Sequence variation in a minibinder designed against a phosphopantetheine attachment site

The target is a phosphopantetheine attachment site from Streptosporangiaceae.

Target sequence: MSKDLSQEKVVEGLTGFVRERFLSGDGTGFDEHTPLLAWGILTSLNSAILLNHIAREYGVAVPMERVDEVSFRDVRSIAAMICESAETTA

Starting binder sequence: HSLKEKLEKKLIKEAEKAFKRFKRKMHRIAKELAELVKELKKKAKSKKEKKEYKRKKEDYEDVLNFMKLYFLKPPKKGPGNAKFLAALAQ

Predicted starting complex, target first:
């Protein structure tokens, strides 16, 4: 919930979260550019888990209107959105 | 009336349907997780089984928190992300 979130720290944190929570700690071939939906990583269940994590860890409640294919393509895209949202939050 | 207006109304209606379907799927997942967690709590004896119980309990709690964050207020417009929500709801 810091005002000065680094995008690279968010990328690092989300990559680790996806590996640990959705890939059972085995992230062979997974990185911040891996398409989450197209590769089956992001399901209904996993999207709820991820959005809750983002709210708790980064203090950002992503509006449902922003939950789309562009913003949620990969970890890097999600991190950019989080940092944009954090810049408008005190 | 106009072809443009008819298309816009159709797209809004489709987005509303996609959001409702996504909500129904999440409610179904929450119910299934509640039942699974209850069963695992009763039957978990080994270290491996207790770890599975703990993980599924976390999933259940995350889904409940997600629903509190996102399902209390409908979007003022239908979701602009109908395609993405439909993919998640499959």
């Amino acid at each position: 919930m810091s005002k000065d979130l680094s995008q690279e720290k968010v990328v690092e944190g989300l990559t680790g979260f996806v590996r640990e929570r959705f890939l059972s700690g085995d992230g062979t071939g997974f990185d911040e550019h891996t398409p989450l939906l197209a590769w089956g990583i992001l399901t209904s269940l996993n999207s709820a888990i991820l959005l809750n994590h983002i709210a708790r860890e980064y203090g950002v409640a992503v509006p449902m209107e922003r939950v789309d294919e562009v913003s949620f393509r990969d970890v890097r895209s999600i991190a950019a959105m989080i940092c944009e949202s954090a810049e408008t939050t005190a | 009336h106009s072809l443009k207006e008819k298309l816009e109304k159709k797209l809004i209606k489709e987005a509303e349907k996609a959001f409702k379907r996504f909500k129904r799927k999440m409610h179904r997942i929450a119910k299934e997780l509640a039942e699974l967690v209850k069963e695992l709590k009763k039957k978990a004896k080994s270290k491996k089984e207790k770890k599975e119980y703990k993980r599924k309990k976390e999933d259940y709690e995350d889904v409940l928190n997600f629903m509190k964050l996102y399902f209390l207020k409908p979007p003022k417009k239908g979701p602009g992300n109908a395609k993405f929500l439909a993919a998640l709801a499959q």

All structures and outcomes described here are computational predictions, and none has been checked by experiment.

The first round applies F19M/F22N/D62L to the starting binder, and the variant ranks far lower. In the start, binder residues F19 and F22 in helix 1 rest against target M64 and S44, respectively. Binder D62 in helix 2 forms salt bridges with target R21 and R56, hydrogen bonds to N52 and touches I49. Leucine cannot supply those polar interactions, and helix 1 loses aromatic bulk at the same time. The variant cannot be placed reliably on the target, however, so the cause remains uncertain. The start stays the running best.

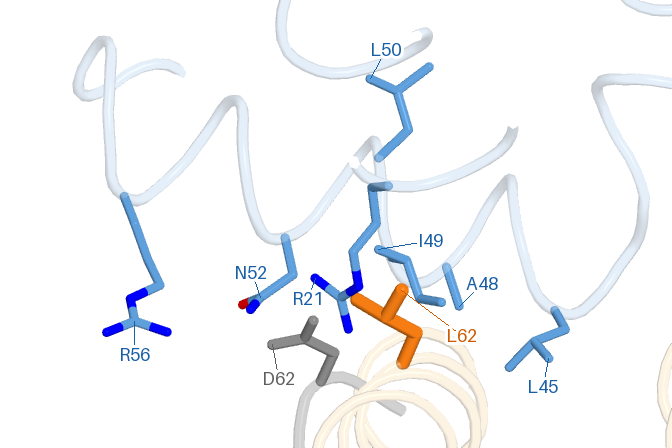
D62L, with the variant laid onto the starting pose, near target R21, I49, N52 and R56; the old side chain is gray, the new one orange and target residues blue. Throughout, dashed lines are the polar contacts of just the one model drawn; the description keeps to bonds found in a majority of the models.

Round 2 introduces R55D/F66M, which is predicted to boost binding. Both positions lie in binder helix 2, where residue 55 makes no lasting target contact before or after. M66 occupies the same nonpolar patch as the phenylalanine, formed by target A48 and L51, and its flexible chain may fit there more easily than a rigid ring. Elsewhere, binder L69 reaches target A61 and binder F22 leaves target S44. This round cannot separate the two mutations, and both are carried forward.

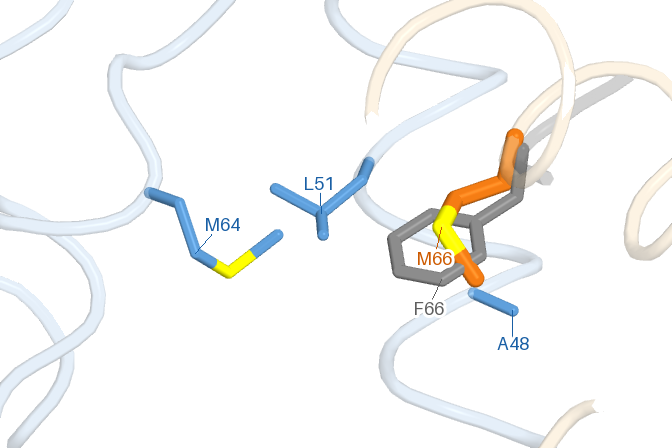
F66M beside target A48, L51 and M64.

With E8K/E35D/M66F, round 3 leaves predicted affinity about the same. Binder positions 8 and 35 in helix 1 have no steady hold on the target in either form. The restored F66 meets target A48 and L51 and also M64, while binder F22 takes over from K25 against target S44. The running best is unchanged.

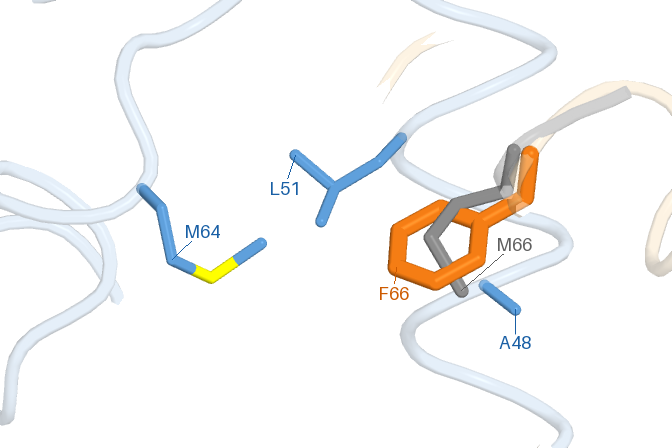
M66F with target A48, L51 and M64.

In round 4, I29N/D62M is inferior by the score and is set aside. Binder I29 in helix 1 lies against target S44 and L45; asparagine keeps the L45 contact and hydrogen bonds to S44. Methionine at binder position 62 touches target I49 and N52 but gives up the salt bridge to R21 and the hydrogen bond to N52. As in the first round, removing a carboxylate from these polar partners is a plausible cost, although I29N may contribute.

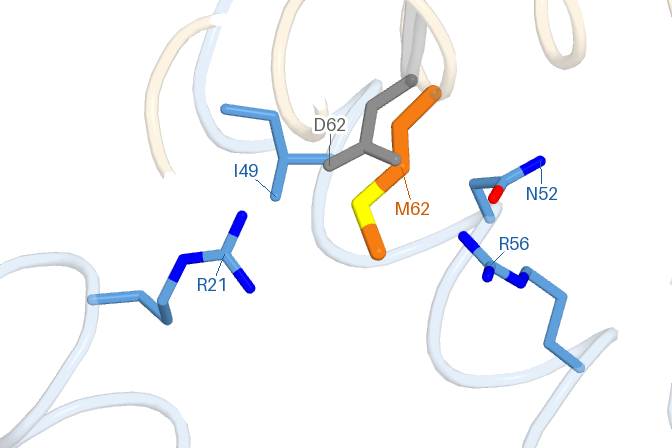
D62M among target R21, I49, N52 and R56.

Round 5 tests M66F alone, and the variant is predicted to bind more weakly. Either side chain sits against target A48 and L51, but with phenylalanine, binder L69 loses target A61 and binder F22 regains target S44, reversing the shifts of round 2. This isolates a preference for methionine, perhaps because it lets helix 2 settle more comfortably. The preference seems to depend on context, since the same reversion makes little difference alongside the other mutations of round 3. M66 is retained.

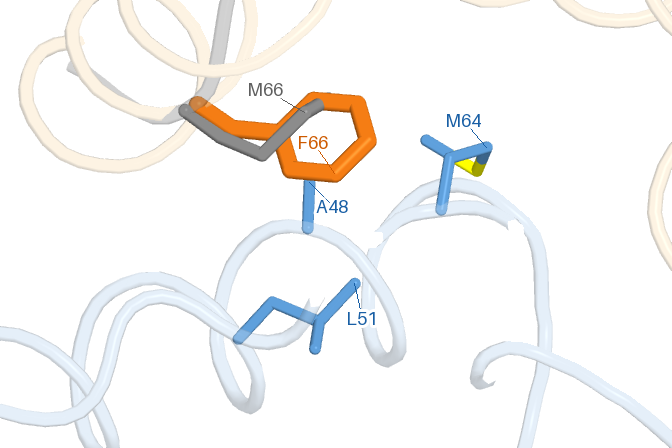
M66F next to target A48, L51 and M64.

Round 6 brings F22M/L69S, and predicted affinity is lower. Binder F22 only grazes target S47, whereas methionine makes contact with S44. In binder helix 2, the small polar S69 loses the contact that leucine makes with target A61. The salt bridge from binder E58 to target R21 also disappears, and binder D62 now hydrogen bonds to target N52 through backbone. These losses may outweigh the new contact, and neither mutation is kept.

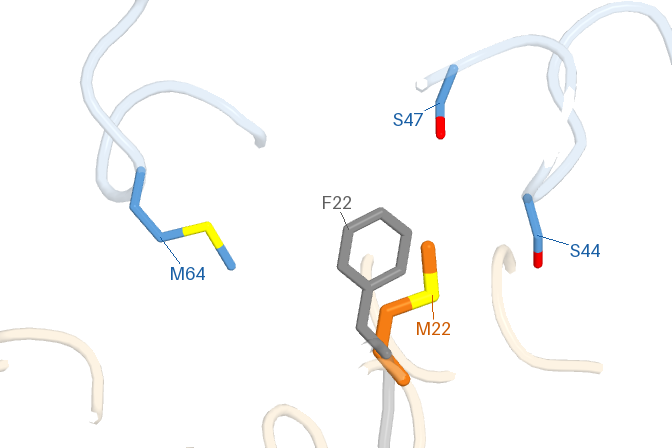
F22M near target S44, S47 and M64.

The K25R/L85Y variant of round 7 ranks far below the running best. In binder helix 1, R25 preserves the lysine's contact with target S44 and adds a hydrogen bond to it. In helix 3, L85 only brushes target M64 and V67, while tyrosine presses against M64 and hydrogen bonds to its backbone. Meanwhile, binder I29 and L69 lose target S44 and A61, respectively. The larger side chains may displace neighboring contacts, but the size of the drop is not well explained.

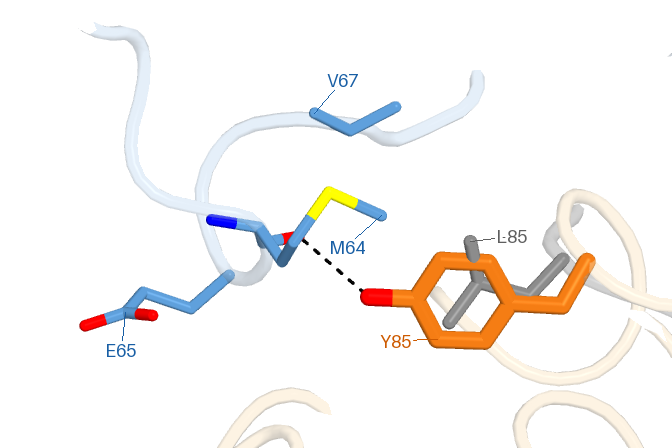
L85Y alongside target M64, E65 and V67.

Round 8, L33R/L88Y, is predicted to diminish binding greatly. Binder position 33 in helix 1 stays at the fringe of target L45. Binder L88 in helix 3 nestles against target L42 and S47, with its backbone hydrogen bonded to S44. Tyrosine instead contacts target T43, S44 and S47, losing L42 and the bond between the two backbones, though a backbone hydrogen bond to S44 survives. The ring may fit the leucine site poorly, and R33 could separately disturb the binder's fold. Both mutations are discarded.

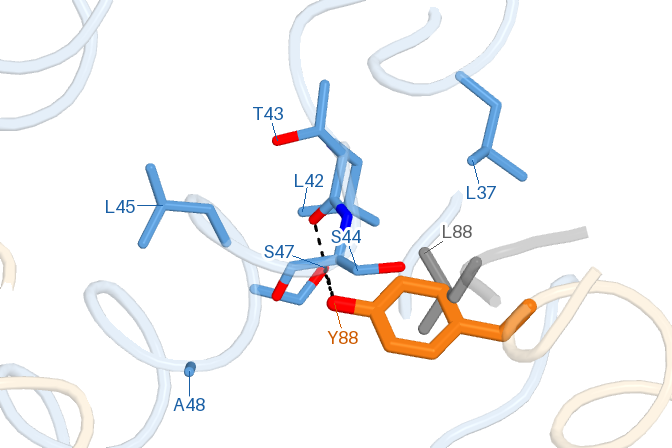
L88Y amid target L42, T43, S44 and S47.

In round 9, F84V/L88H ranks lower and is not adopted. Binder F84 in helix 3 spans target L37, V67, D68, E69 and F72. The smaller valine loses L37, E69 and F72 and lies along the target stretch from M64 to D68. Binder H88 leaves target L42, S44 and S47 for V67 and F72, formerly partners of the phenylalanine. This suggests that helix 3 shifts when both hydrophobic anchors are replaced.

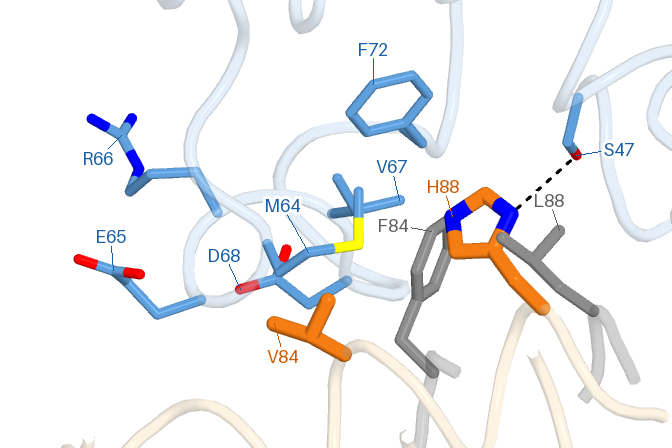
F84V and L88H, with the old binder laid onto the new pose, near target S47, M64, V67, D68 and F72.

For F22M/Y70L/L85W in round 10, predicted affinity is much lower. Binder Y70 in helix 2 lies against target L51, V62 and M64 and hydrogen bonds to the V62 backbone; leucine, shorter and without a hydroxyl, scarcely reaches M64. Binder M22 gains target S44, and W85 contacts target M64 and V67, with a hydrogen bond to the V67 backbone. Elsewhere, binder F19 loses target M64, and D62 loses its salt bridge to target R21. Removing the tyrosine is a likely cost, although this is also another large drop with an aromatic residue at position 85. The running best stands.

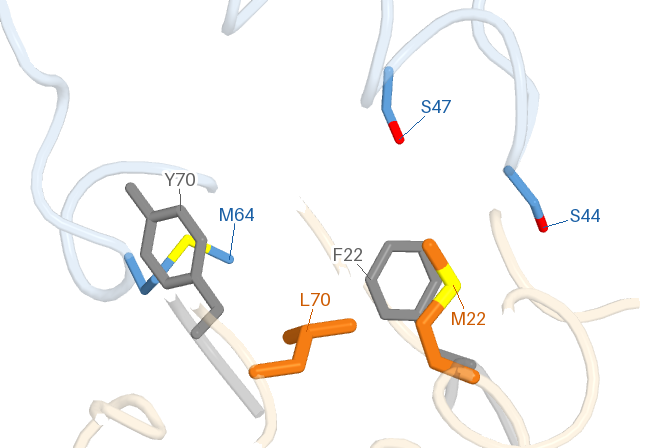
Y70L and F22M, with the old binder laid onto the new pose, beside target S44, S47 and M64.

Round 11 combines M26I/E58R/N65G, and the result is superior by the score. Binder position 26 in helix 1 keeps its contact with target S44, and position 65 in helix 2 remains marginal to target N52. Also in helix 2, E58R exchanges a salt bridge with target R21 for a like charge beside it, and binder L69 loses target A61. These changes do not explain the gain. R58 can form a salt bridge with target E20 in models of this design, which may compensate, but no single mutation can be credited. All three enter the running best.

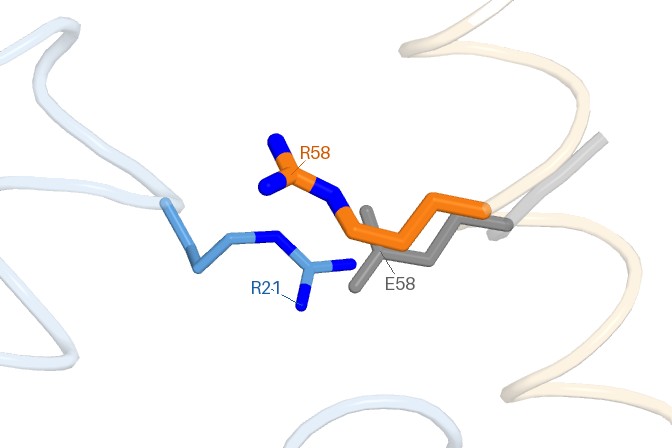
E58R beside target R21.

Round 12 makes the single mutation K77L, and the binder is predicted to bind more tightly. K77, in the binder loop between helices 2 and 3, has no stable target contact, whereas leucine rests on target M64. Covering more of this nonpolar side chain probably helps to seat the loop. Consistent with that, binder K76 and N81 now touch target E65, and N81 gains a hydrogen bond to the target V67 backbone while leaving D68. L77 is carried forward.

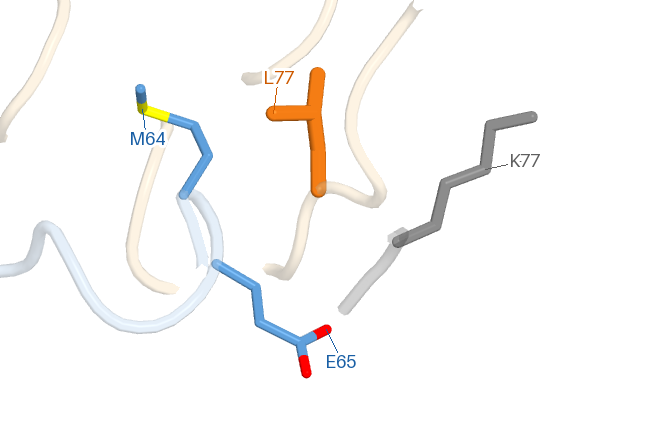
K77L with target M64 and E65.

E61D, in round 13, ranks about level with the running best. Both acidic side chains at this position in binder helix 2 only skim target N52, so shortening it changes little locally. The salt bridge between binder R58 and target E20 is lost without evident cost, which argues against a large role for that pair. E61 stays.

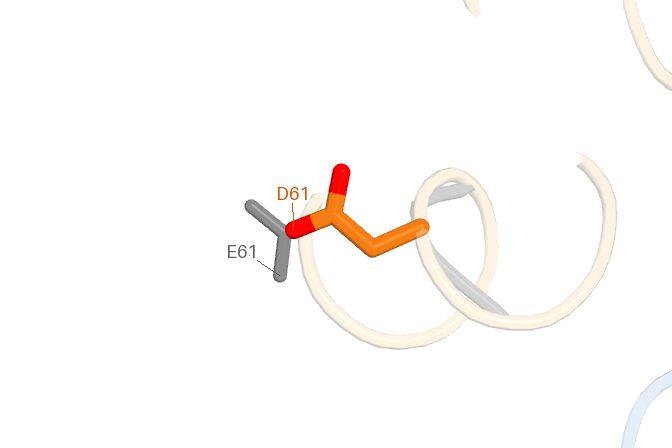
E61D, with no target residue close enough to be drawn.

In round 14, D59N/G78P is predicted to diminish binding. In binder helix 2, N59 replaces the aspartate's salt bridge to target R21 with a hydrogen bond and still touches I49. In the binder loop, proline makes fuller contact with target E65 than glycine does, but binder N81 loses E65 and its hydrogen bonds to the target backbone at M64 and V67. A stiffer loop may be pulling N81 out of place, though the lost charge could also matter. Neither mutation is retained.

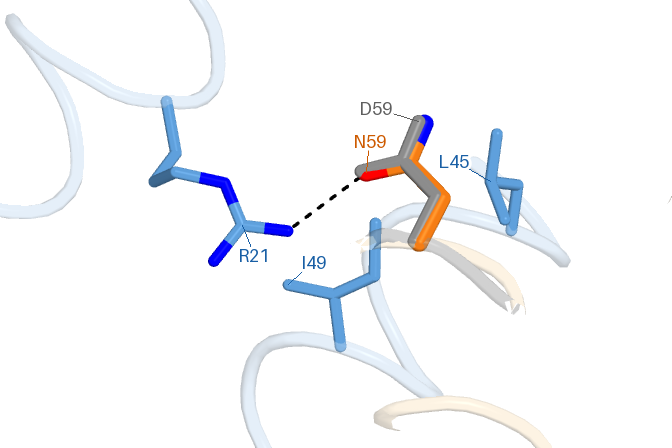
D59N near target R21, L45 and I49.

Round 15 pairs K25Q/D59V, and predicted affinity is essentially unchanged. Binder Q25 stays against target S44 and adds a hydrogen bond, while V59 keeps target I49 but forfeits the salt bridge to R21. Either that bridge contributes little, or gains such as binder L69 meeting target A55 offset it. The running best remains that of round 12.

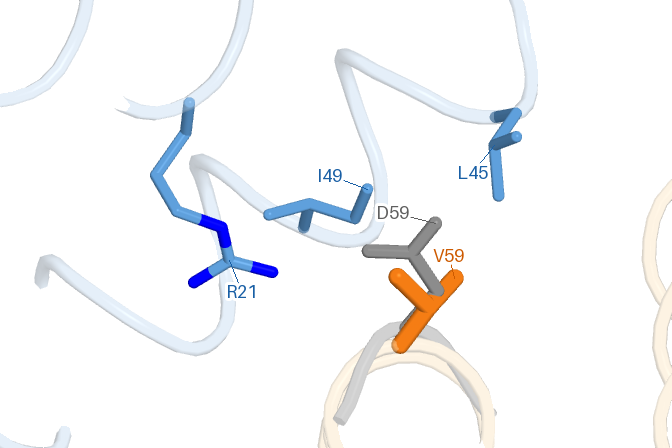
D59V facing target R21, L45 and I49.

With F22L/D59A, round 16 ranks about the same as the running best and does not replace it. Binder L22 contacts target S44 more firmly than the phenylalanine does, while A59 loses the salt bridge and hardly reaches target R21 or I49. Tolerance of both valine and alanine suggests that D59 is dispensable, and points tentatively to the proline as the liability in round 14.

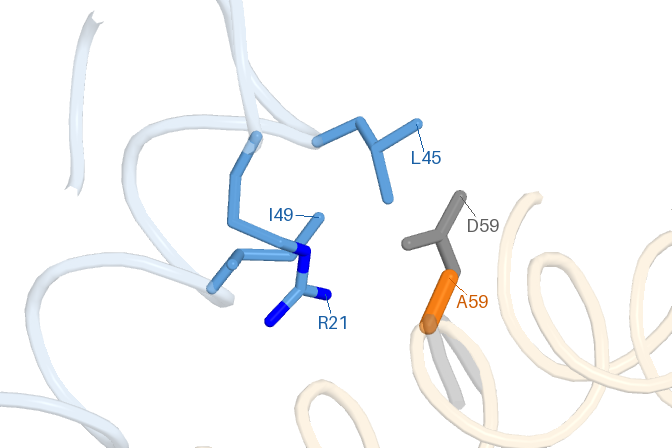
D59A with target R21, L45 and I49.

The overall best design is that of round 12. It carries M26I/R55D/E58R/N65G/F66M/K77L, ranks far higher than the start and has a confidently predicted interface.

Final binder sequence: HSLKEKLEKKLIKEAEKAFKRFKRKIHRIAKELAELVKELKKKAKSKKEKKEYKDKKRDYEDVLGMMKLYFLKPPKLGPGNAKFLAALAQ

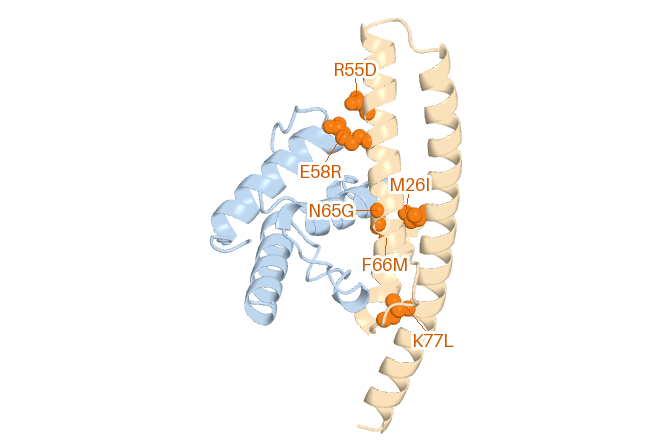
The whole final complex, with the target pale blue, the binder pale orange and side chains that differ from the start as orange spheres.

The predictions favor a binder that covers the target's nonpolar surface around A48, L51 and M64 with well-fitted hydrophobic side chains. The clearest evidence, from single mutations, supports methionine over phenylalanine at binder position 66 and leucine over lysine at 77. Combined mutations suggest keeping binder F19 against target M64, Y70 with its hydrogen bond to the target V62 backbone, the aromatic F84 against target L37 and F72, and the aliphatic L88 beside target L42 and S47. Among polar contacts, they favor an aspartate at binder position 62, facing target R21 and N52, and an N81 placed to hydrogen bond to the target backbone at M64 and V67. Binder positions 59 and 61 appear more permissive.

The predictions disfavor variants with a nonpolar residue at binder position 62, smaller side chains at 69, 70 or 84, rings at 85 or 88, or proline at 78, although each is tested only alongside other mutations. An added hydrogen bond does not by itself signal higher predicted affinity, and the higher-ranking designs keep the contacts of binder Y70, F84 and L88 largely intact.